Engineer: The target is a plant protein containing a leucine-rich repeat N-terminal domain, from Petrosaviidae: MCPFPFGHAHTLEQAKKFLSGPIPASLGDPKWGVIDLSRNELTGDASVLFGAAKPTTQIDISRNRFGFDLTGVTFPVNSTALDMNHNMIYGEIPAQINAVGGLVLFNVSYNRLCGEIPSGSVTAKFDEYSYLHNKCLCGAPLPACKSD

The starting design is a 94-residue minibinder: MSEDEYWKERAQYFVNFLKMVLGRHYDRGEDDEDDEDLKELIELAKKLGELIKKEDFSAKSKEFKELIKEAKKAVKKYPFKNKEIKKLLLKLLD

This is the structural model for those sequences.
């Protein structure tokens, strides 16, 4: 029984609702146009789904149990939507996000991120609801970081 | 890439992007059960999603062409607060 629908080569969607546990590293190998793994019980490291050179335009891994370091991750530069809300993602938002000039939807709320939100033309497009409910994230549109 | 593959891909991108936009409304408590224009968008997206998953899907079918036309109309009618969202949704249906 094939788990993928007809014409699945560019969309990773079918696996939601039936998945728990970690994703295999090889899941990042196909040239996905859209990744939607939202609303599952997936765990572990999702960084293999990202990369500046990937052709992916939409990534939704929201509402899972992913836990990995976002620091140093690069996002596909042609992305229009990146949704990672409601996970256990930690580290810092990489400054490379500001190279994703066509980004229209960004959401990292409800994670364990820290550090200063990178200042830039892309990050400035999103309101506080894209960033709220993290461990120690700071900087506009959130309250300023405490300097020491 | 065949016409069927092209349209299946774009219709899937439209459906997925709309789901992310609507999920934001729900997460922010901004959904309105009396919003008939929103209900129309949701229903059209569901129909598109079901149609492109059929083994005998054809982008040339009258049903698919009519759904695309209806979806364009519904997106144009809906008062998106963010105009970039409306623009992107319409681009995906071209």

Where do they meet?

Analyst: The binder's helices 1 and 4 lie against the target's strands and neighbouring loops. That surface offers nonpolar Val34, Ala81, Val104 and Leu105, polar Gln58, and charged Asp36, Arg63 and Asp127. Every structure and binding effect here is a computational prediction, not a measurement. Each step makes swaps in the baseline, the best binder so far.

Engineer: Would glutamine in place of Tyr13, in helix 1, disrupt binding?

Analyst: No, it is predicted to enhance binding, and becomes the baseline. Tyr13 rests on the target's Gly33 and Val34 and makes a backbone hydrogen bond to Gln58. Glutamine keeps only that bond, and the binder's Lys19 loses a salt bridge to the target's Glu13. These losses don't explain the gain, though the ring appears dispensable.

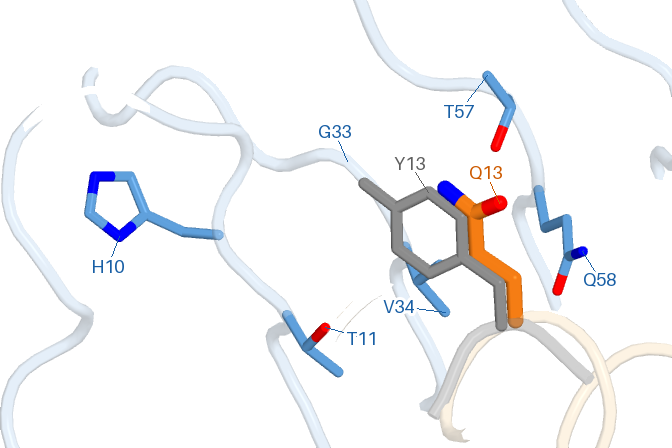
Glutamine in place of Tyr13 near the target's Gly33, Val34 and Gln58, with the old side chain gray, the new one orange and target residues blue. Each close-up shows one of several predicted models, with close polar atoms joined by dashes; only those that persist from model to model count as bonds in the text.

Engineer: Which way does affinity move with lysine in place of Tyr26, in helix 1, and asparagine in place of Glu84, in helix 4?

Analyst: Upward, by prediction, and both carry forward. Position 26 has no lasting target contact either way. Asn84 lies against the target's Val104 as glutamate does, but gives up the salt bridge to Lys125, while the binder's Arg24 picks up packing on Leu105. A neutral amide may sit more comfortably beside valine, but neither swap can be credited alone.

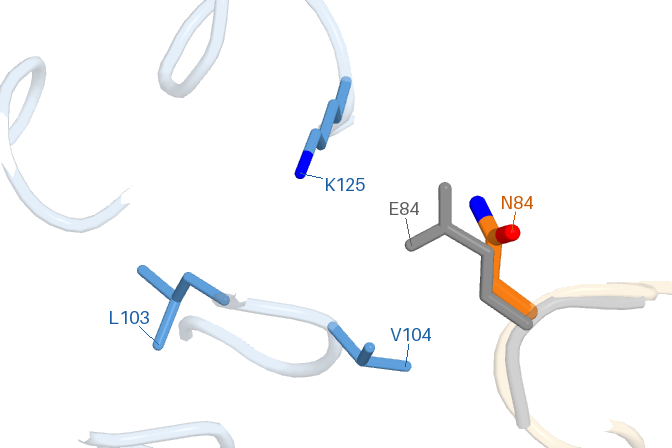
Asparagine in place of Glu84, with the target's Val104 and Lys125.

Engineer: Would tyrosine in place of Phe17, in helix 1, bind less well than the baseline?

Analyst: Yes, far less well in the model, so Phe17 stays. It nestles against the target's Ala81, Val104 and Leu105. Tyrosine leaves Val104 and hydrogen-bonds to Thr80, and the binder shifts. Despite new contacts elsewhere, its Asn16, Arg24 and Leu88 lose their packing on the target's Val34, Leu105 and Thr80, respectively. Accommodating the hydroxyl probably unsettles the fit.

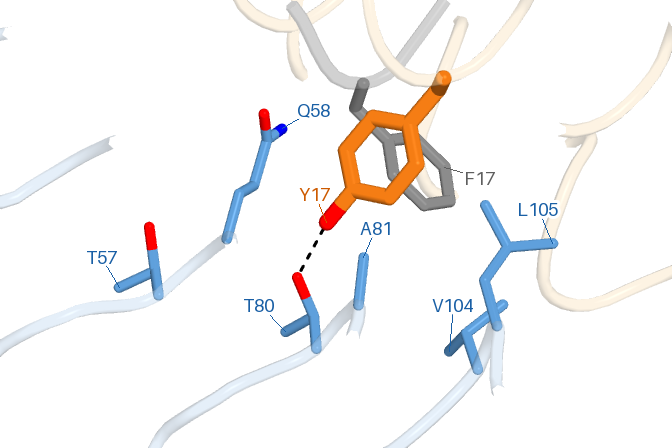
Tyrosine in place of Phe17, with the target's Thr80, Ala81, Val104 and Leu105.

Engineer: What's the likely effect of tyrosine in place of Phe17 together with alanine in place of Leu92, in helix 4?

Analyst: Likely a loss in binding, and neither is kept. Tyr17 hydrogen-bonds to the target's Gln58 and Thr80, and alanine removes Leu92's faint touch on Gln58. The binder's Ile85 and Leu88 gain packing on the target's Leu105, but Asn16 and Arg24 again lose theirs. The drop is milder than with tyrosine alone, perhaps because alanine leaves more room.

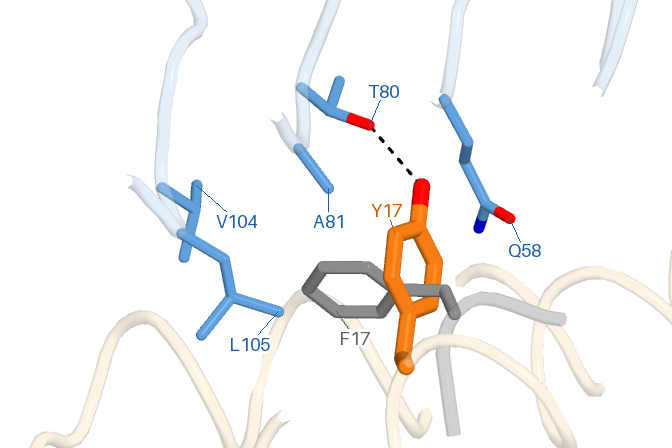
Tyrosine in place of Phe17, with the target's Gln58, Thr80 and Leu105.

Engineer: In short, what is the expected effect of asparagine in place of Arg24, in helix 1?

Analyst: It is expected to enhance binding, and joins the baseline. Arginine leans on the target's Leu105, whereas asparagine hydrogen-bonds to Asp83 and Asn107. A short amide can both donate and accept hydrogen bonds, which plausibly suits this polar patch.

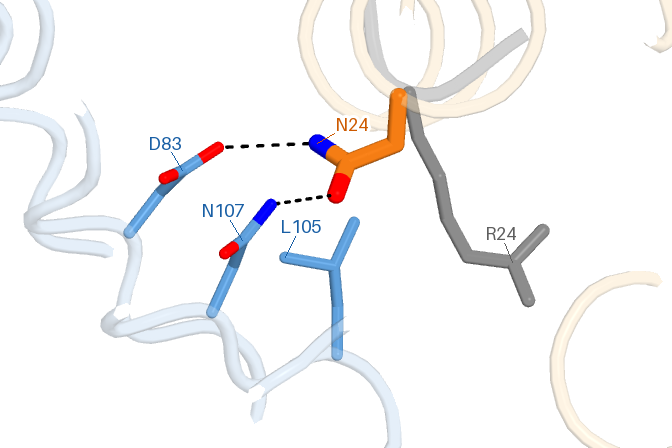
Asparagine in place of Arg24, with the target's Asp83, Leu105 and Asn107.

Engineer: How is recognition altered by phenylalanine in place of both Lys19, in helix 1, and Asn84?

Analyst: Predicted recognition worsens sharply, so the baseline stands. Beforehand, Lys19 has no stable partner and Asn84 touches the target's Val104. The variant cannot be placed reliably on the target, leaving no new contacts to interpret. Either bulky ring, or both, could be responsible.

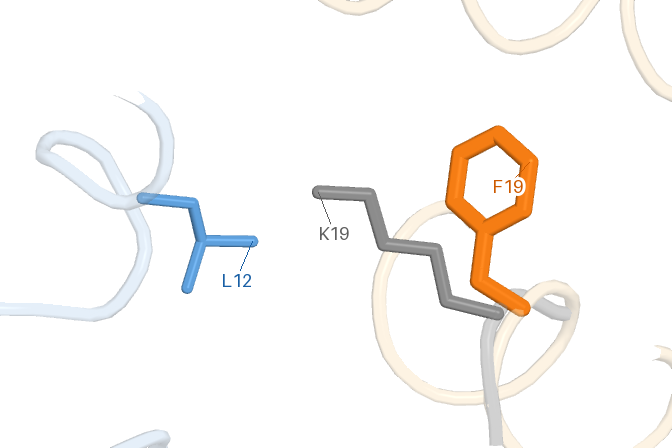
Phenylalanine in place of Lys19, laid onto the earlier design's pose, near the target's Leu12.

Engineer: Would leucine in place of Gln13 and isoleucine in place of Arg28, both in helix 1, disrupt binding?

Analyst: Yes, predicted binding is severely disrupted, and both are dropped. Leu13 retains the backbone bond to the target's Gln58, but isoleucine forfeits Arg28's salt bridge to Asp127 and its packing on Tyr129. The binder moves, breaking its Asn16 hydrogen bond to the target's Gln58 and its Asp27 salt bridge to Arg63. Lost charge pairing is a plausible cause, though the swaps aren't separated.

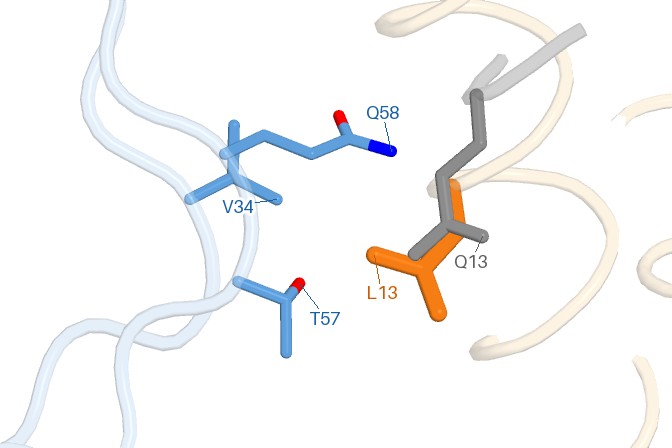
Leucine in place of Gln13, with the target's Val34, Thr57 and Gln58.

Engineer: Which way does affinity go with tyrosine in place of Asn16 and histidine in place of Asn24, both in helix 1?

Analyst: Downward; affinity likely drops, so both asparagines remain. Asn16 touches the target's Val34 and bonds to Gln58. Tyrosine spreads across Thr11, Glu13, Val34 and Asp36, bonding to Glu13 instead. His24 merely grazes the target's Leu105 and Asn107, without asparagine's hydrogen bonds. The wider contact at 16 may not repay those losses, or may itself be unfavorable.

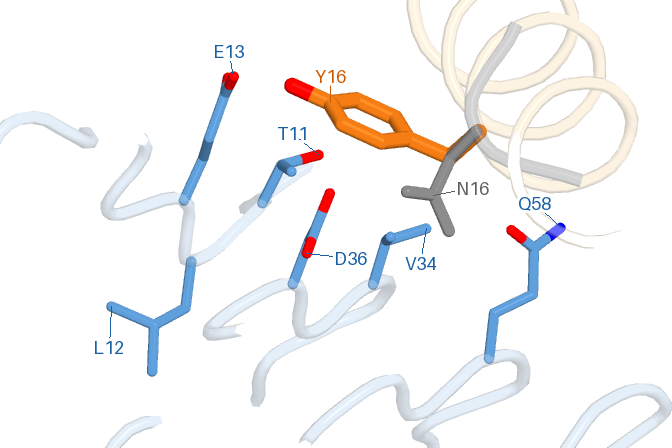
Tyrosine in place of Asn16, with the target's Thr11, Glu13, Val34 and Asp36.

Engineer: With leucine in place of Phe17 and asparagine in place of Asp35, in a loop, would the variant bind less well?

Analyst: No, it is predicted to bind better, and both enter the baseline. Leu17 keeps only Leu105 of phenylalanine's target partners, and position 35 stays out of contact. The binder resettles: Gln13 and Met20 pack on the target's Gln58, Met20 leaves Asp83 and Leu105, and Asn24 adds a hydrogen bond to Asn85. The smaller side chain may permit this seating, but the loop swap could contribute.

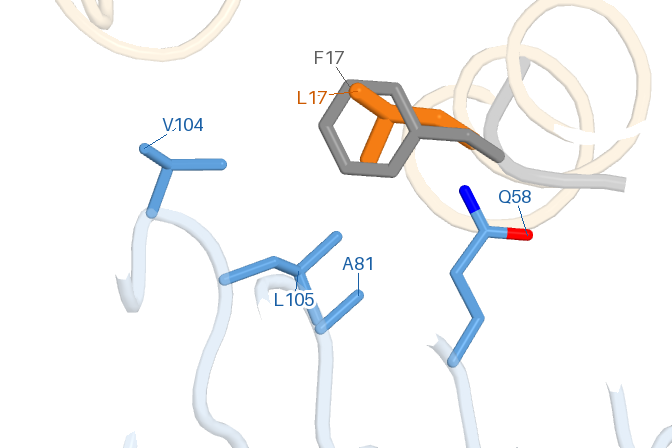
Leucine in place of Phe17, with the target's Gln58, Ala81, Val104 and Leu105.

Engineer: What's the likely effect of valine in place of Leu17?

Analyst: Likely a large loss, so leucine stays. Where leucine packs against the target's Leu105, valine only brushes it and Gln58. The binder's Met20 moves from Gln58 to Leu105, and new contacts from Asp27 and Leu88 don't compensate. Valine is probably too short, and its branching near the backbone is less favorable in a helix.

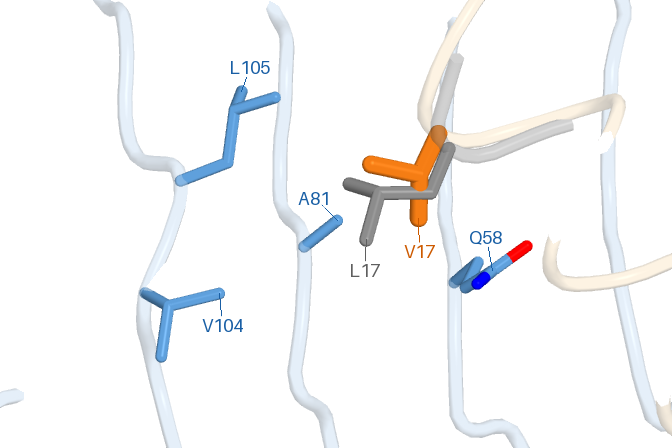
Valine in place of Leu17, with the target's Gln58 and Leu105.

Engineer: Briefly, what should I expect from valine in place of Ile85, in helix 4?

Analyst: No real effect on binding is expected, and the baseline keeps isoleucine. Ile85 reaches the target's Val104 and Leu105, while valine, one carbon smaller, reaches only Val104. That second contact appears expendable.

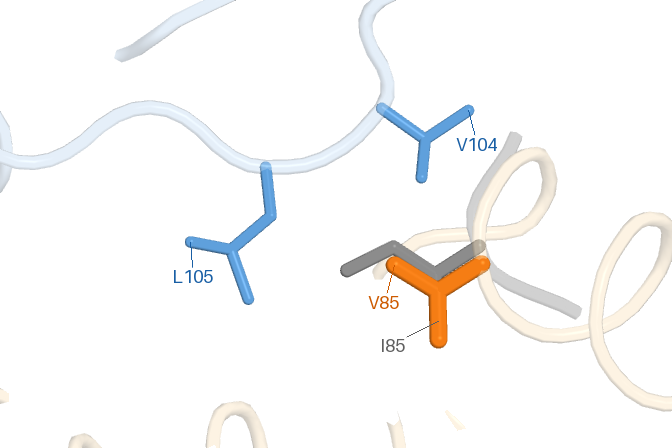
Valine in place of Ile85, with the target's Val104 and Leu105.

Engineer: How does serine in place of Leu17 alter recognition?

Analyst: Recognition worsens in the prediction, and the swap is discarded. Serine trades packing on the target's Leu105 for a hydrogen bond to Gln58. The binder's Met20 and Val21 close onto Leu105, but its Asn82 and Ile85 lose hold of the target's Val104. A small polar group seems a poor substitute for leucine's nonpolar reach.

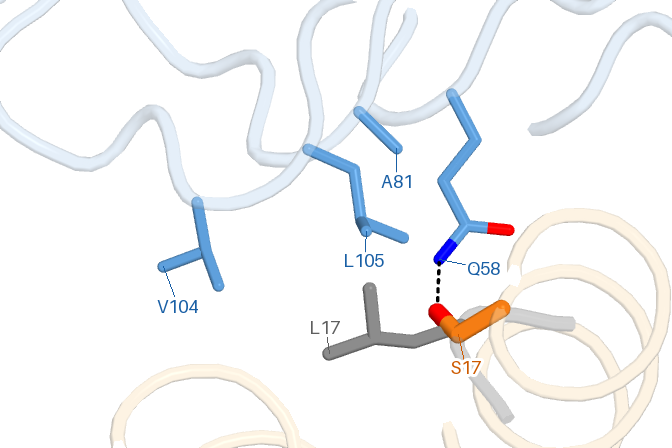
Serine in place of Leu17, with the target's Gln58, Val104 and Leu105.

Engineer: Would asparagine in place of Glu9, in helix 1, disrupt binding?

Analyst: No, predicted binding looks undisturbed, and the baseline is unchanged. Neither side chain holds a contact with the target, which probably explains why removing the charge matters little.

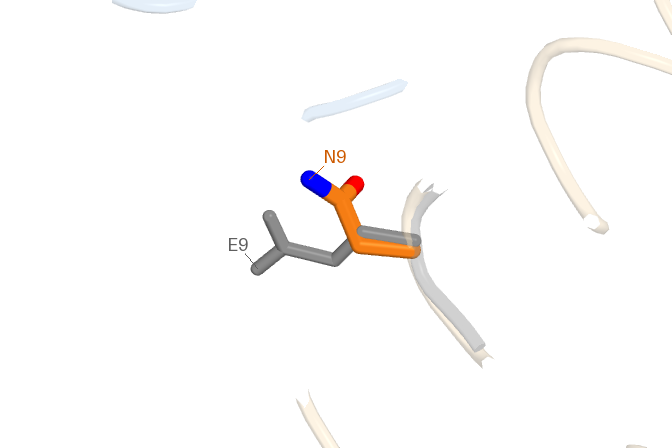
Asparagine in place of Glu9, with no target residue close enough to draw.

Engineer: Where does affinity go with threonine in place of Val21, in helix 1, and valine in place of Leu51, in helix 2?

Analyst: In neither direction; it is likely unchanged, and neither swap is adopted. Threonine resembles valine in shape and skims the target's Leu105 just as lightly. Position 51 has no regular target partner before or after.

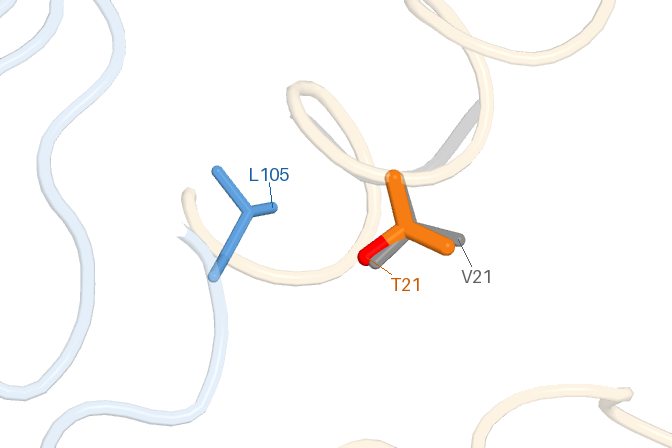
Threonine in place of Val21, with the target's Leu105.

Engineer: Would valine in place of Leu51 alone bind less well?

Analyst: No, about as well by prediction, so Leu51 remains. Again neither residue engages the target. This suggests that the previous pair isn't hiding two opposing effects.

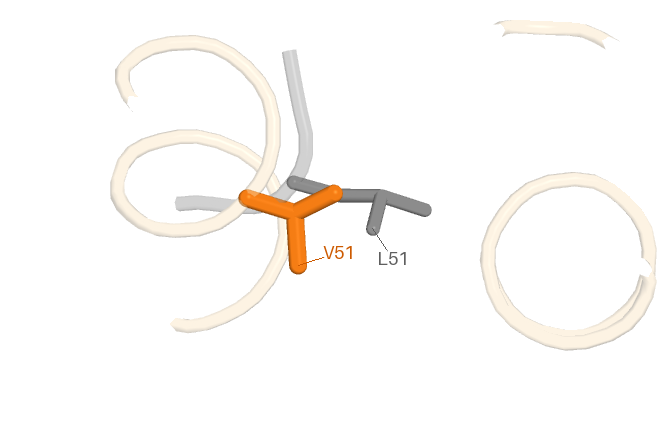
Valine in place of Leu51, with no target residue close enough to draw.

Engineer: What's the likely effect of alanine in place of Val75, in helix 3?

Analyst: Likely no real change, and it isn't retained. Neither side chain has a persistent target contact. Elsewhere, the binder's Met20 exchanges the target's Gln58 for Asp83 and Leu105, and Asn82 loses its bond to the target's Val104 backbone, apparently at little net cost.

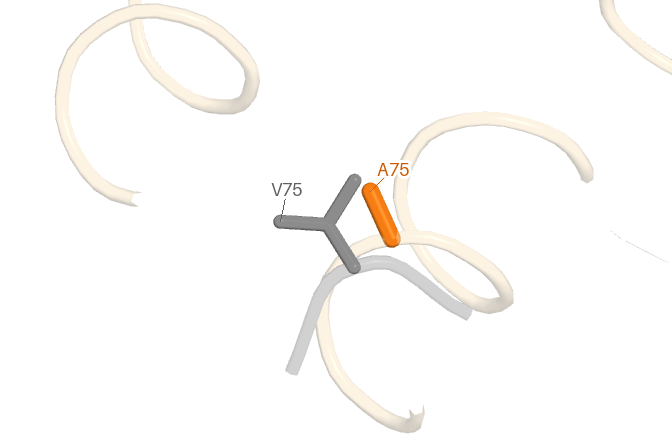
Alanine in place of Val75, with no target residue close enough to draw.

Engineer: Which design comes out best overall?

Analyst: The one carrying Gln13, Leu17, Asn24, Lys26, Asn35 and Asn84. It has a confidently modelled interface and is predicted to bind far better than the start: MSEDEYWKERAQQFVNLLKMVLGNHKDRGEDDEDNEDLKELIELAKKLGELIKKEDFSAKSKEFKELIKEAKKAVKKYPFKNKNIKKLLLKLLD

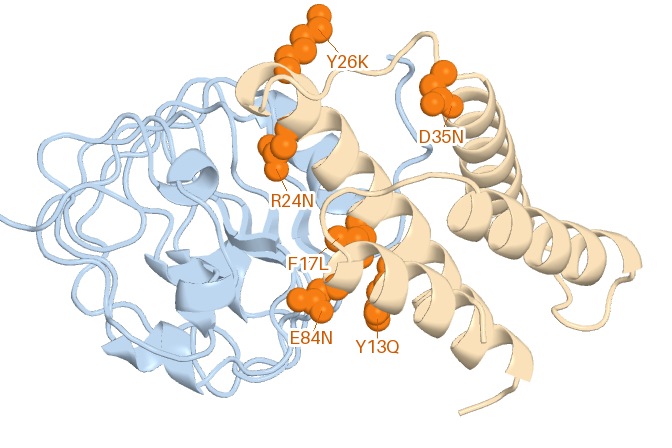
The final complex, with the target pale blue, the binder pale orange and side chains that differ from the start as orange spheres.

Engineer: So what does this target want from a binder?

Analyst: The predictions favor a modestly sized nonpolar centre flanked by polar partners. In helix 1, they favor leucine at 17 against the target's Leu105, glutamine at 13 beside Gln58, and asparagine at 24 bonding to Asp83, Asn85 and Asn107. The binder's Asn16 covers the target's Val34, and its Met20 lies across Gln58, Asp60 and Ala81. Its Lys19, Asp27 and Arg28 pair with the target's Asp36, Arg63 and Asp127, respectively.

Around helix 4, the binder's Asn82, Asn84 and Ile85 gather on the target's Val104, with valine tolerated at 85, while its Leu88 rests on Thr80.

The predictions disfavor tyrosine, valine and serine at 17. They also disfavor, though only as pairs, phenylalanines at 19 and 84, Leu13 with Ile28, and Tyr16 with His24. Extra hydrogen bonds or broader contact are not enough in themselves; the favored side chains seem to fit their own patch while leaving the rest of the interface well seated.